# Nanobody binding to a Vibrio DUF4144 family protein

This site on a Vibrio DUF4144 family protein posed a mixed chemical problem. Aromatic and aliphatic side chains, which favor burial, lay among acidic groups, which need water or a polar partner. The binder was a 124-residue nanobody (VHH). All structures and binding effects here were computed and would need experimental confirmation.

Target sequence: MKTINKIIWPAVIHLSGDDELISVADEDALTPLLDWRYTEQDRLMDADGRCFVLTPELGFANHSISVNEASELVQKHTFNEGQVCVTKIFFNTIKDAWRAI

Starting nanobody: QVKLEESGGGSVQTGGSLRLTCAASGRTSSIKIMGWFRQAPGKEREFVSGIIAKSGRTGYADSVKGRFTISRDNAKNTVDLQMNSLKPEDTAIYYCAAKRSYDLYMTVETMDYWGQGTQVTVSS

This is the structural model for those sequences.
């Protein structure tokens, strides 16, 4: 069983201190992104909300986010991209939240 | 409109160092990621290094990791590439590039703006 099989796609990368999210569709899309230097607080967040450290091992960070937290992250992402004032954004699933990125 | 201008190219012996600078002008507030690409004779243009404008996170091609360092100046509209331990294989035209989209895929096709390039020659 490979480490990558535990990630449920799609996922997003959240750089600590940055409101913009980076969409990651699948394992092949992730591979070139591991060439970047990440901090220990940066996260890959999968479609179930599980958080992983951005190292080649993709270790589980012992933390999962809720759909409400994912919705808040998408809200911040949308606002930071300069989109017009939007009412509060809510999603039924984390997967749907990430698909909005 | 964004304009990118490279400087700092030149000739150096193997093991030497050079510092490239890219100056951005125009509507620079739209730029999310800047970086460097290079094109050696007879080869395709390839990614060298990138930096996220807001957070300062950096990325490097495997061939330059540990030897090259990308940084932003306090003057904000410039990005530098410090190239140490240069090899003949680093000989290329180096291009500054920038993009407005916030994704980390650094390919020729994903970049929005390009400089004219600066020649770097590393002799043995």
């Amino acid at each position: 069983m490979k480490t990558i099989n535990k990630i449920i796609w799609p996922a997003v990368i959240h750089l600590s201190g940055d409101d913009e999210l980076i969409s990651v569709a699948d394992e092949d899309a992730l591979t070139p992104l591991l060439d970047w230097r990440y901090t220990e607080q940066d996260r890959l967040m999968d479609a179930d909300g599980r958080c992983f450290v951005l190292t080649p091992e993709l270790g589980f960070a012992n933390h999962s986010i809720s759909v409400n937290e994912a919705s808040e992250l998408v809200q911040k992402h949308t606002f930071n991209e300069g989109q017009v004032c939007v009412t509060k954004i809510f999603f039924n699933t984390i997967k749907d939240a990430w698909r909005a990125i | 409109q964004v304009k990118l201008e490279e400087s700092g190219g030149g000739s150096v012996q193997t093991g030497g160092s050079l510092r490239l600078t890219c100056a951005a002008s125009g509507r620079t507030s739209s730029i999310k990621i800047m970086g460097w690409f290079r094109q050696a004779p007879g080869k395709e243009r390839e990614f060298v290094s990138g930096i996220i404008a807001k957070s300062g996170r950096t990325g490097y091609a495997d061939s330059v990791k540990g030897r090259f360092t990308i940084s932003r100046d306090n003057a904000k509209n410039t990005v530098d590439l410090q190239m140490n331990s240069l090899k003949p294989e680093d000989t290329a035209i180096y291009y500054c590039a920038a993009k407005r989209s916030y994704d980390l895929y650094m390919t020729v096709e994903t970049m929005d703006y390009w400089g004219q390039g600066t020649q770097v020659t590393v002799s043995s």

Numbering runs sequentially along each chain rather than by an antibody scheme. Initially, the binder's CDR2 and CDR3 met around target Trp36, while binder Lys32, Lys54 and Arg57 paired with target Glu20, Asp18 and Asp42, respectively. Each design edited the template, meaning the best binder up to that point, and was compared with it.

1. In the Lys54Arg variant, predicted recognition of the target was about equal to the template's. Either side chain at this CDR2 position formed a salt bridge with target Asp18, suggesting that the charge mattered more than the group carrying it. The template kept lysine.

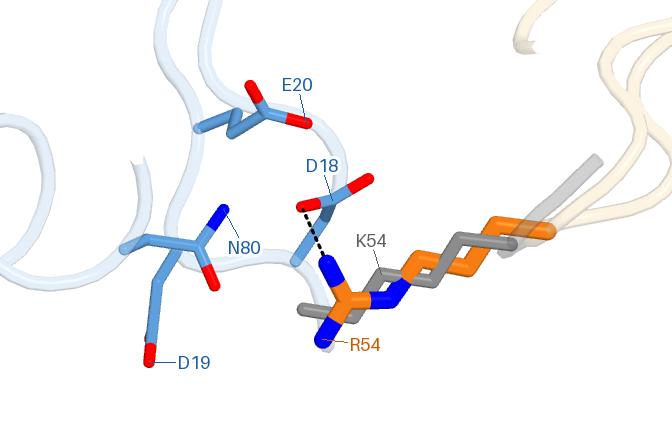
Lys54Arg near target Asp18 and Glu20, with the old side chain gray, the new one orange and target residues blue. In every panel, a dashed line is a polar contact in that particular model; some don't hold up in repeat predictions, and the text doesn't count them.

2. Gly59Asp counted as a loss for predicted binding. The CDR2 glycine had only grazed target Asp35 and Trp36, and the variant could not be placed reliably on the target. A carboxylate so near Asp35 may have been repelled.

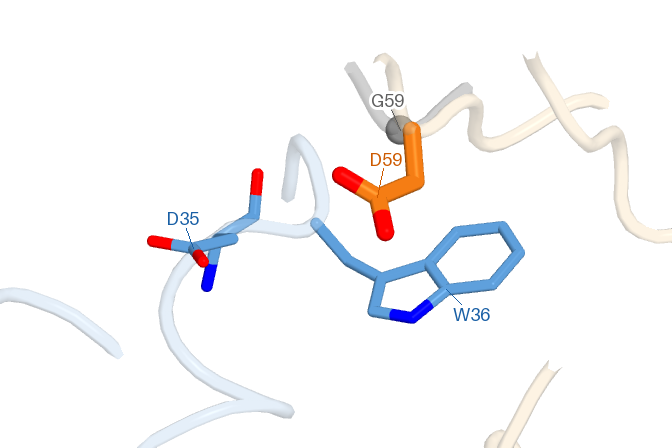
Gly59Asp beside target Asp35 and Trp36.

3. In the presence of Thr58Ile, modelled binding appeared essentially unaffected. This CDR2 residue retained its main-chain hydrogen bond to the backbone of target Arg37, a bond that uses no side-chain atoms. Isoleucine also leaned against Arg37 without evident benefit, and threonine stayed.

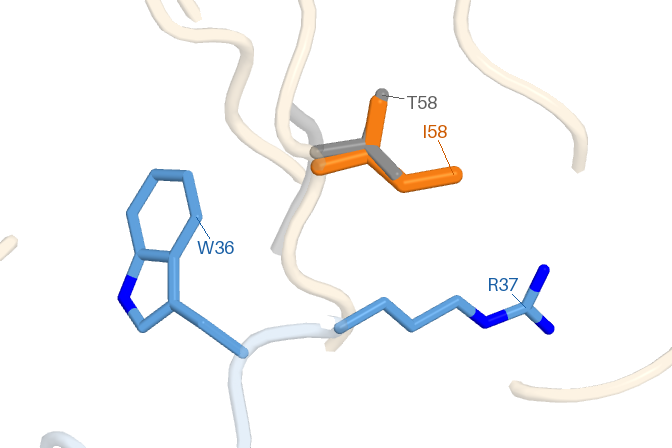
Thr58Ile with target Trp36 and Arg37.

4. With Ala53Pro on the binder, predicted affinity increased. Neither residue made lasting contact with the target, so contacts did not explain the gain. Proline restricts the backbone and may have steadied CDR2 in a shape suited to binding. This design became the template.

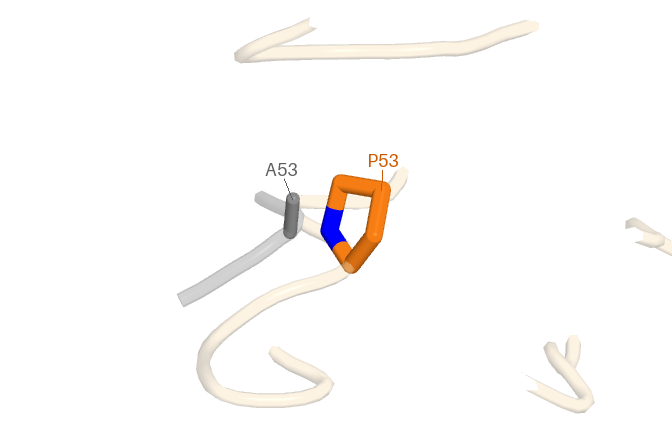
Ala53Pro, with no target residue close enough to be drawn.

5. In the Gly50Tyr variant, predicted recognition was far poorer than in the template. The CDR2 glycine had lain at the very edge of target Trp36, and tyrosine gave no dependable model of the complex. Its ring probably took up space that the tryptophan needed.

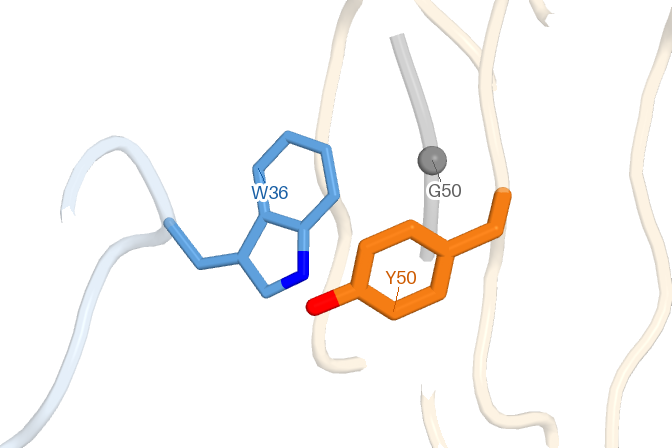
Gly50Tyr next to target Trp36.

6. Gly50Arg rated as a heavy loss for computed binding. Again, glycine's faint contact with target Trp36 gave way to an uncertain binding arrangement. That an aromatic ring and a flexible cation both fared so badly pointed to a lack of room, although no small replacement was tried.

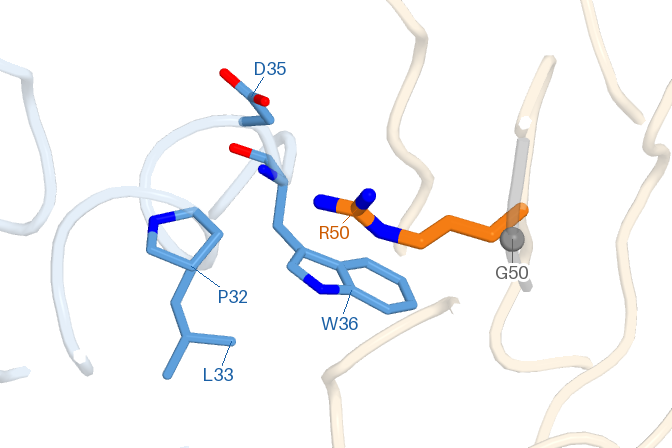
Gly50Arg with target Pro32, Leu33, Asp35 and Trp36.

7. With Thr58Tyr present, binding appeared diminished in the model. Like isoleucine, tyrosine preserved the backbone hydrogen bond to target Arg37 and rested against that residue, so the contacts left the difference unexplained. Threonine and isoleucine both branch at the beta carbon, which may have favored the local backbone shape.

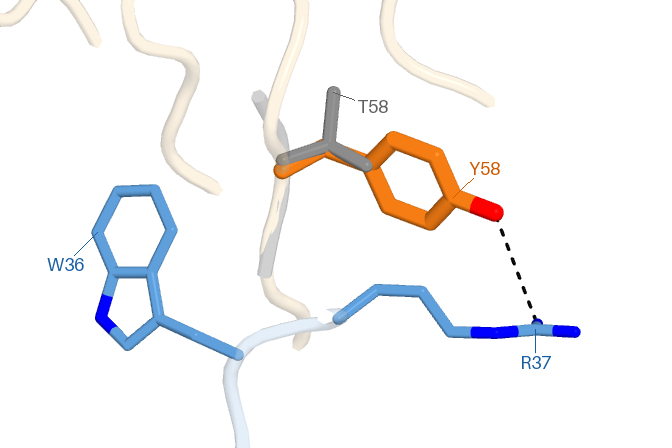
Thr58Tyr alongside target Trp36 and Arg37.

8. Asp103Gln in the binder's CDR3 sharply decreased predicted affinity. Aspartate had only brushed target Ile22, while glutamine brushed Ile22 and Ser23, and binder Lys65 gained a salt bridge with target Asp35. These changes did not account for the drop. The aspartate may have helped hold CDR3 in shape.

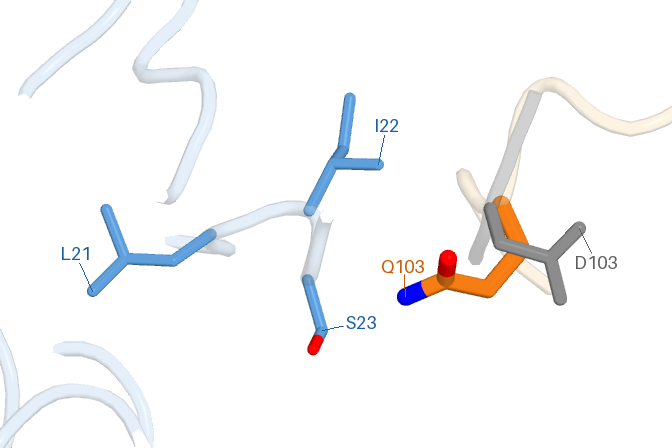
Asp103Gln near target Leu21, Ile22 and Ser23.

9. The Tyr105Met variant was predicted to recognize the target less well than the template did. The CDR3 tyrosine had lain across Pro32 and Leu33 on a target helix, whereas methionine reached only Pro32. Coverage of the helix shrank, though this alone did not establish the cause.

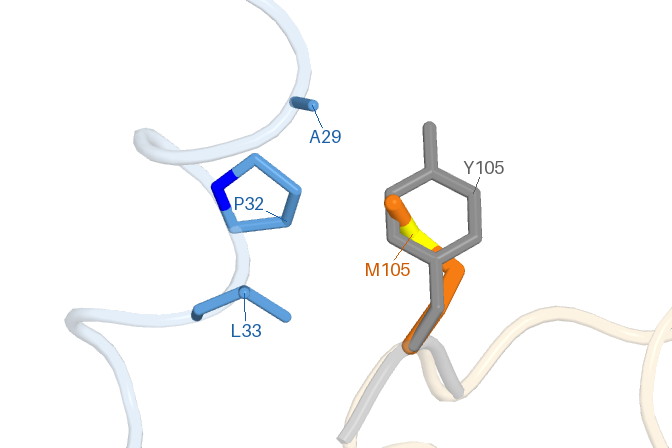
Tyr105Met facing target Ala29, Pro32 and Leu33.

10. Gly59Thr was a win for predicted binding. Where glycine had skimmed target Asp35, Trp36 and Arg37, threonine hydrogen-bonded to the Asp35 backbone and fitted against Trp36. Its small, uncharged side chain offered both a hydroxyl and a methyl group, which plausibly suited this mixed spot.

Elsewhere, binder Lys54 gained close contact and a salt bridge with target Asp18, and binder Leu104 reached target Leu33. Binder Arg57 left target Leu15, binder Tyr60 lost a backbone hydrogen bond to target Asp35, and binder Asp62 no longer sat near that like charge. These shifts may also have affected the outcome. The edit joined Pro53 in the template.

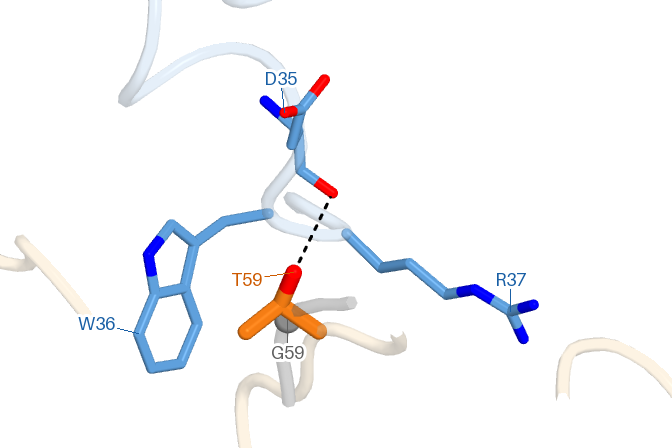
Gly59Thr with target Asp35, Trp36 and Arg37.

11. In the presence of Ile51Ala, computed binding appeared weaker. Both residues had only marginal contact with target Trp36. Binder Arg57 regained target Leu15, but binder Lys54 and Tyr60 lost their packing against target Asp18 and Arg37, respectively. Isoleucine probably supported CDR2 from within the nanobody.

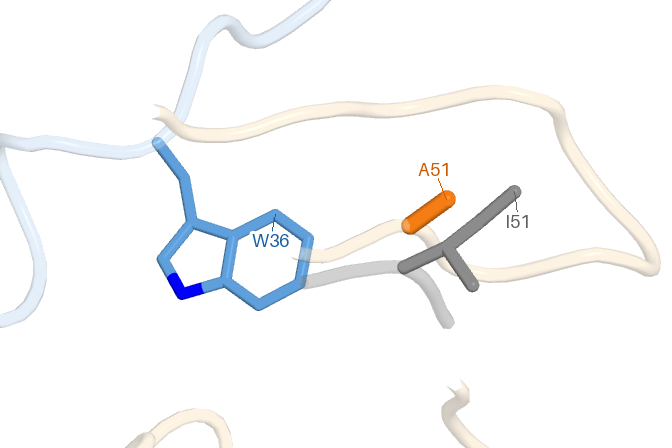
Ile51Ala near target Trp36.

12. With Ser55Asp on the binder, expected affinity fell below the template's. Either CDR2 residue scarcely met target Leu15, and binder Arg57 gained contact with that leucine, so no lost contact explained the decline. Added negative charge may have been unwelcome near the target loop bearing Asp18 and Glu20.

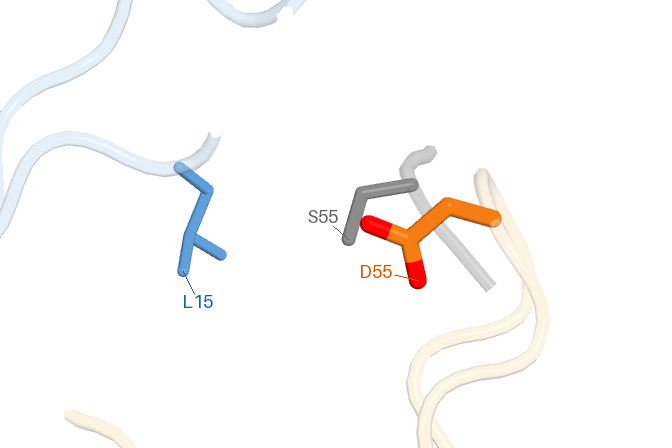
Ser55Asp beside target Leu15.

13. In the Leu104Gln variant, modelled recognition was much poorer. The CDR3 leucine had nestled among target Ile22, Leu33 and Trp36, with a backbone hydrogen bond to Trp36. Glutamine kept that bond, still met Ile22 and Trp36, and added a hydrogen bond to target Tyr38, but lost Leu33. Binder Tyr105 also lost packing against target Ala29, while binder Arg57 gained target Leu15. The new hydrogen bond probably could not repay the cost of burying an amide in a nonpolar pocket.

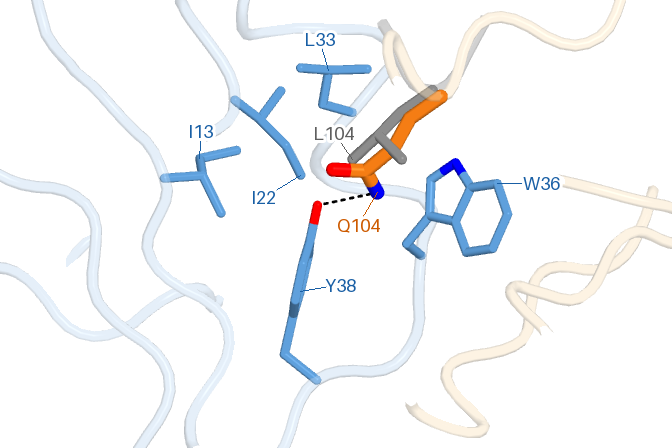
Leu104Gln among target Ile13, Ile22, Leu33, Trp36 and Tyr38.

14. Thr59Phe amounted to a large loss for predicted binding. Phenylalanine lacked the hydroxyl for bonding to the backbone of target Asp35, and its ring was probably too bulky beside target Trp36. No trustworthy placement emerged. Together with the glycine and aspartate results, this suggested a need for a small, neutral hydrogen-bond donor.

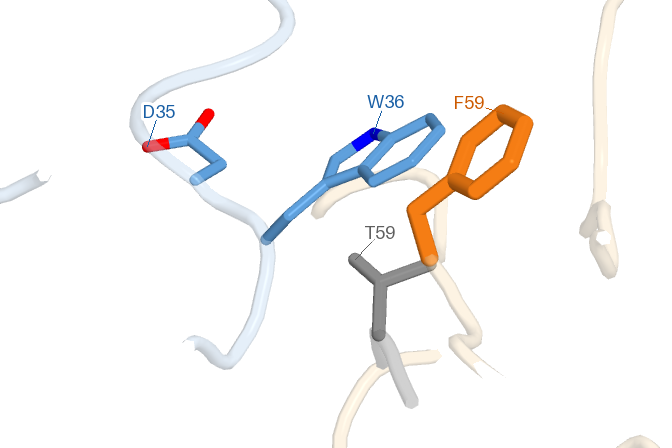
Thr59Phe next to target Asp35 and Trp36.

15. With Tyr105Arg present, predicted binding appeared about unchanged. Tyrosine had hydrogen-bonded to the backbone of target Ala29 and covered Ala29, Pro32 and Leu33, whereas arginine merely grazed Leu33. Lost helix contact therefore could not by itself explain the methionine result. Attraction to the acidic target may have compensated here, though no salt bridge appeared. Tyrosine was retained.

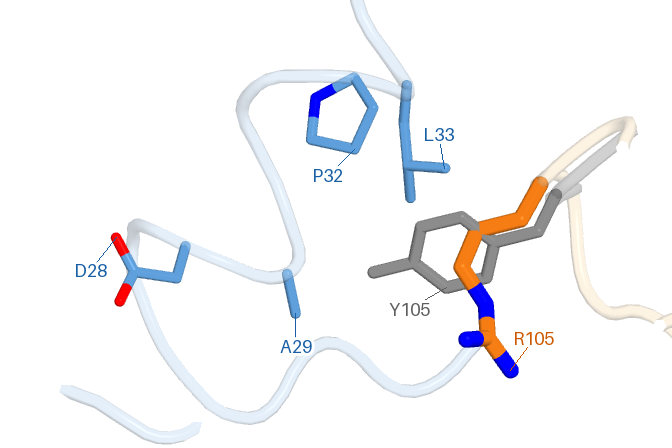
Tyr105Arg with target Asp28, Ala29, Pro32 and Leu33.

16. Leu104Trp on the binder greatly decreased computed affinity. Leucine's fit among target Ile22, Leu33 and Trp36 was replaced by an unreliable model of the complex. The indole was probably too large, and with the glutamine result this implied that the pocket selected for both size and nonpolar character.

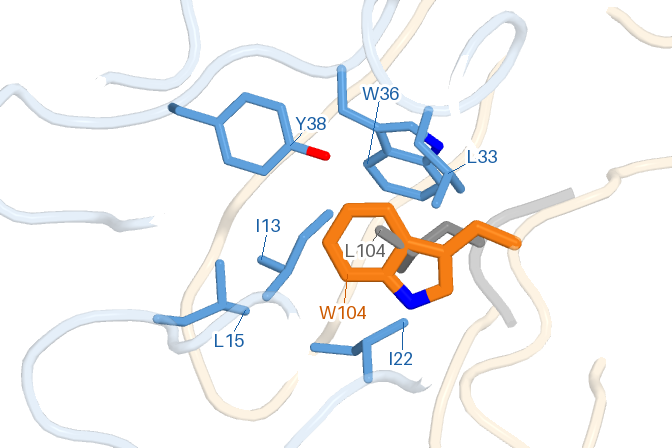
Leu104Trp among target Ile13, Leu15, Ile22, Leu33, Trp36 and Tyr38.

17. In the Tyr102Leu variant, predicted recognition improved over the template. The CDR3 tyrosine had hydrogen-bonded to target Asp18 and lain against Glu20 and Ile22. Leucine gave up the bond, kept the other contacts and added target Leu15, which binder Arg57 also regained. Binder Lys54 lost packing against target Asp18, and binder Leu104 against target Leu33. A closer nonpolar fit seemingly outweighed these losses, and the edit entered the template.

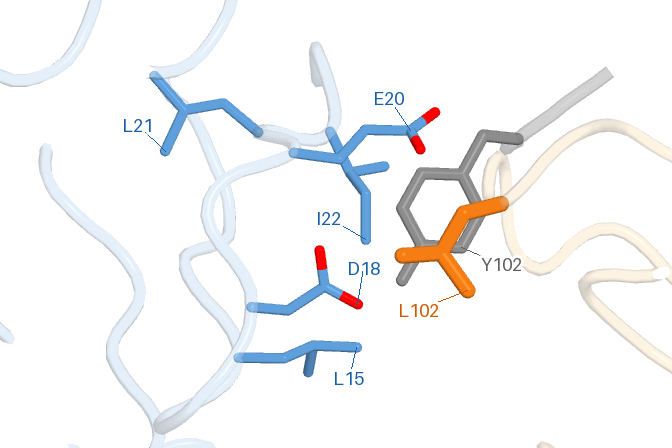
Tyr102Leu with target Leu15, Asp18, Glu20 and Ile22.

18. Ile52Val was roughly neutral for predicted binding. The shorter CDR2 side chain still sat against target Trp36. Binder Lys54 and Arg57 gained packing against target Asp18 and Trp36, respectively, while binder Leu102 lost target Leu15. These changes may have offset one another, and isoleucine remained.

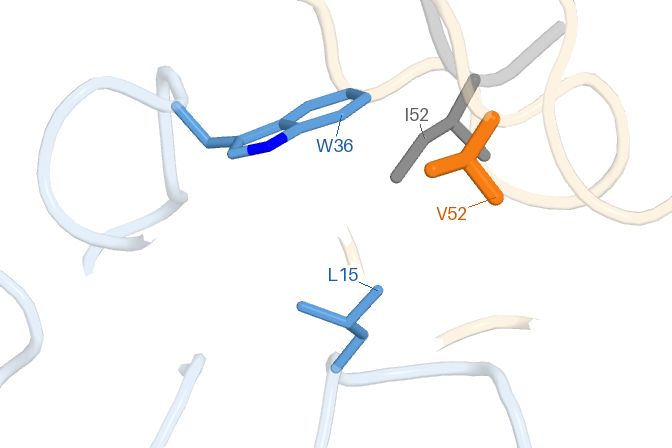
Ile52Val near target Leu15 and Trp36.

The best design overall was Ala53Pro/Gly59Thr/Tyr102Leu. It was predicted to bind far better than the starting nanobody, and its interface was modelled with confidence.

Final nanobody: QVKLEESGGGSVQTGGSLRLTCAASGRTSSIKIMGWFRQAPGKEREFVSGIIPKSGRTTYADSVKGRFTISRDNAKNTVDLQMNSLKPEDTAIYYCAAKRSLDLYMTVETMDYWGQGTQVTVSS

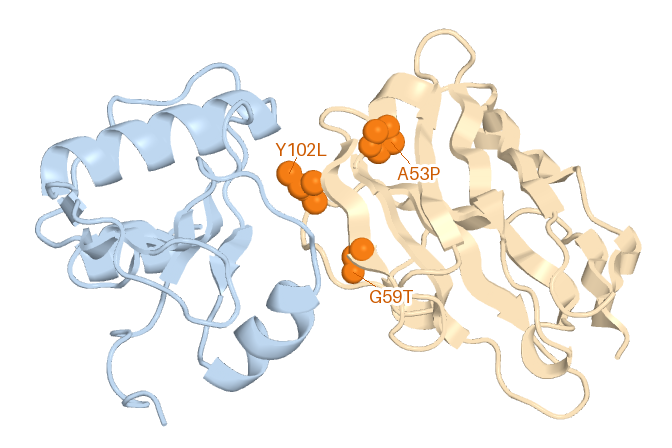
The final complex, with the target pale blue, the binder pale orange and side chains differing from the start shown as orange spheres.

The predictions favored a snug, largely nonpolar enclosure of target Trp36, formed by binder Ile33, Ile52, Thr59, Leu104 and Met106. On the binder, leucine suited position 104 and also position 102, against target Leu15 and Ile22. Position 59 preferred a small hydroxyl-bearing residue able to reach the target's Asp35 backbone. Position 52 accepted isoleucine or valine, position 58 threonine or isoleucine, and position 105 tyrosine or arginine. Around this core, binder Lys32, Lys54 and Arg57 supplied positive partners for target Glu20, Asp18 and Asp42.

The predictions also favored binder Pro53, Ile51 and Asp103, perhaps for loop support, despite little direct contact. They argued against large side chains at binder positions 50 and 59, added acids at 55 and 59, tyrosine at 58, methionine at 105, and a polar or oversized residue at 104.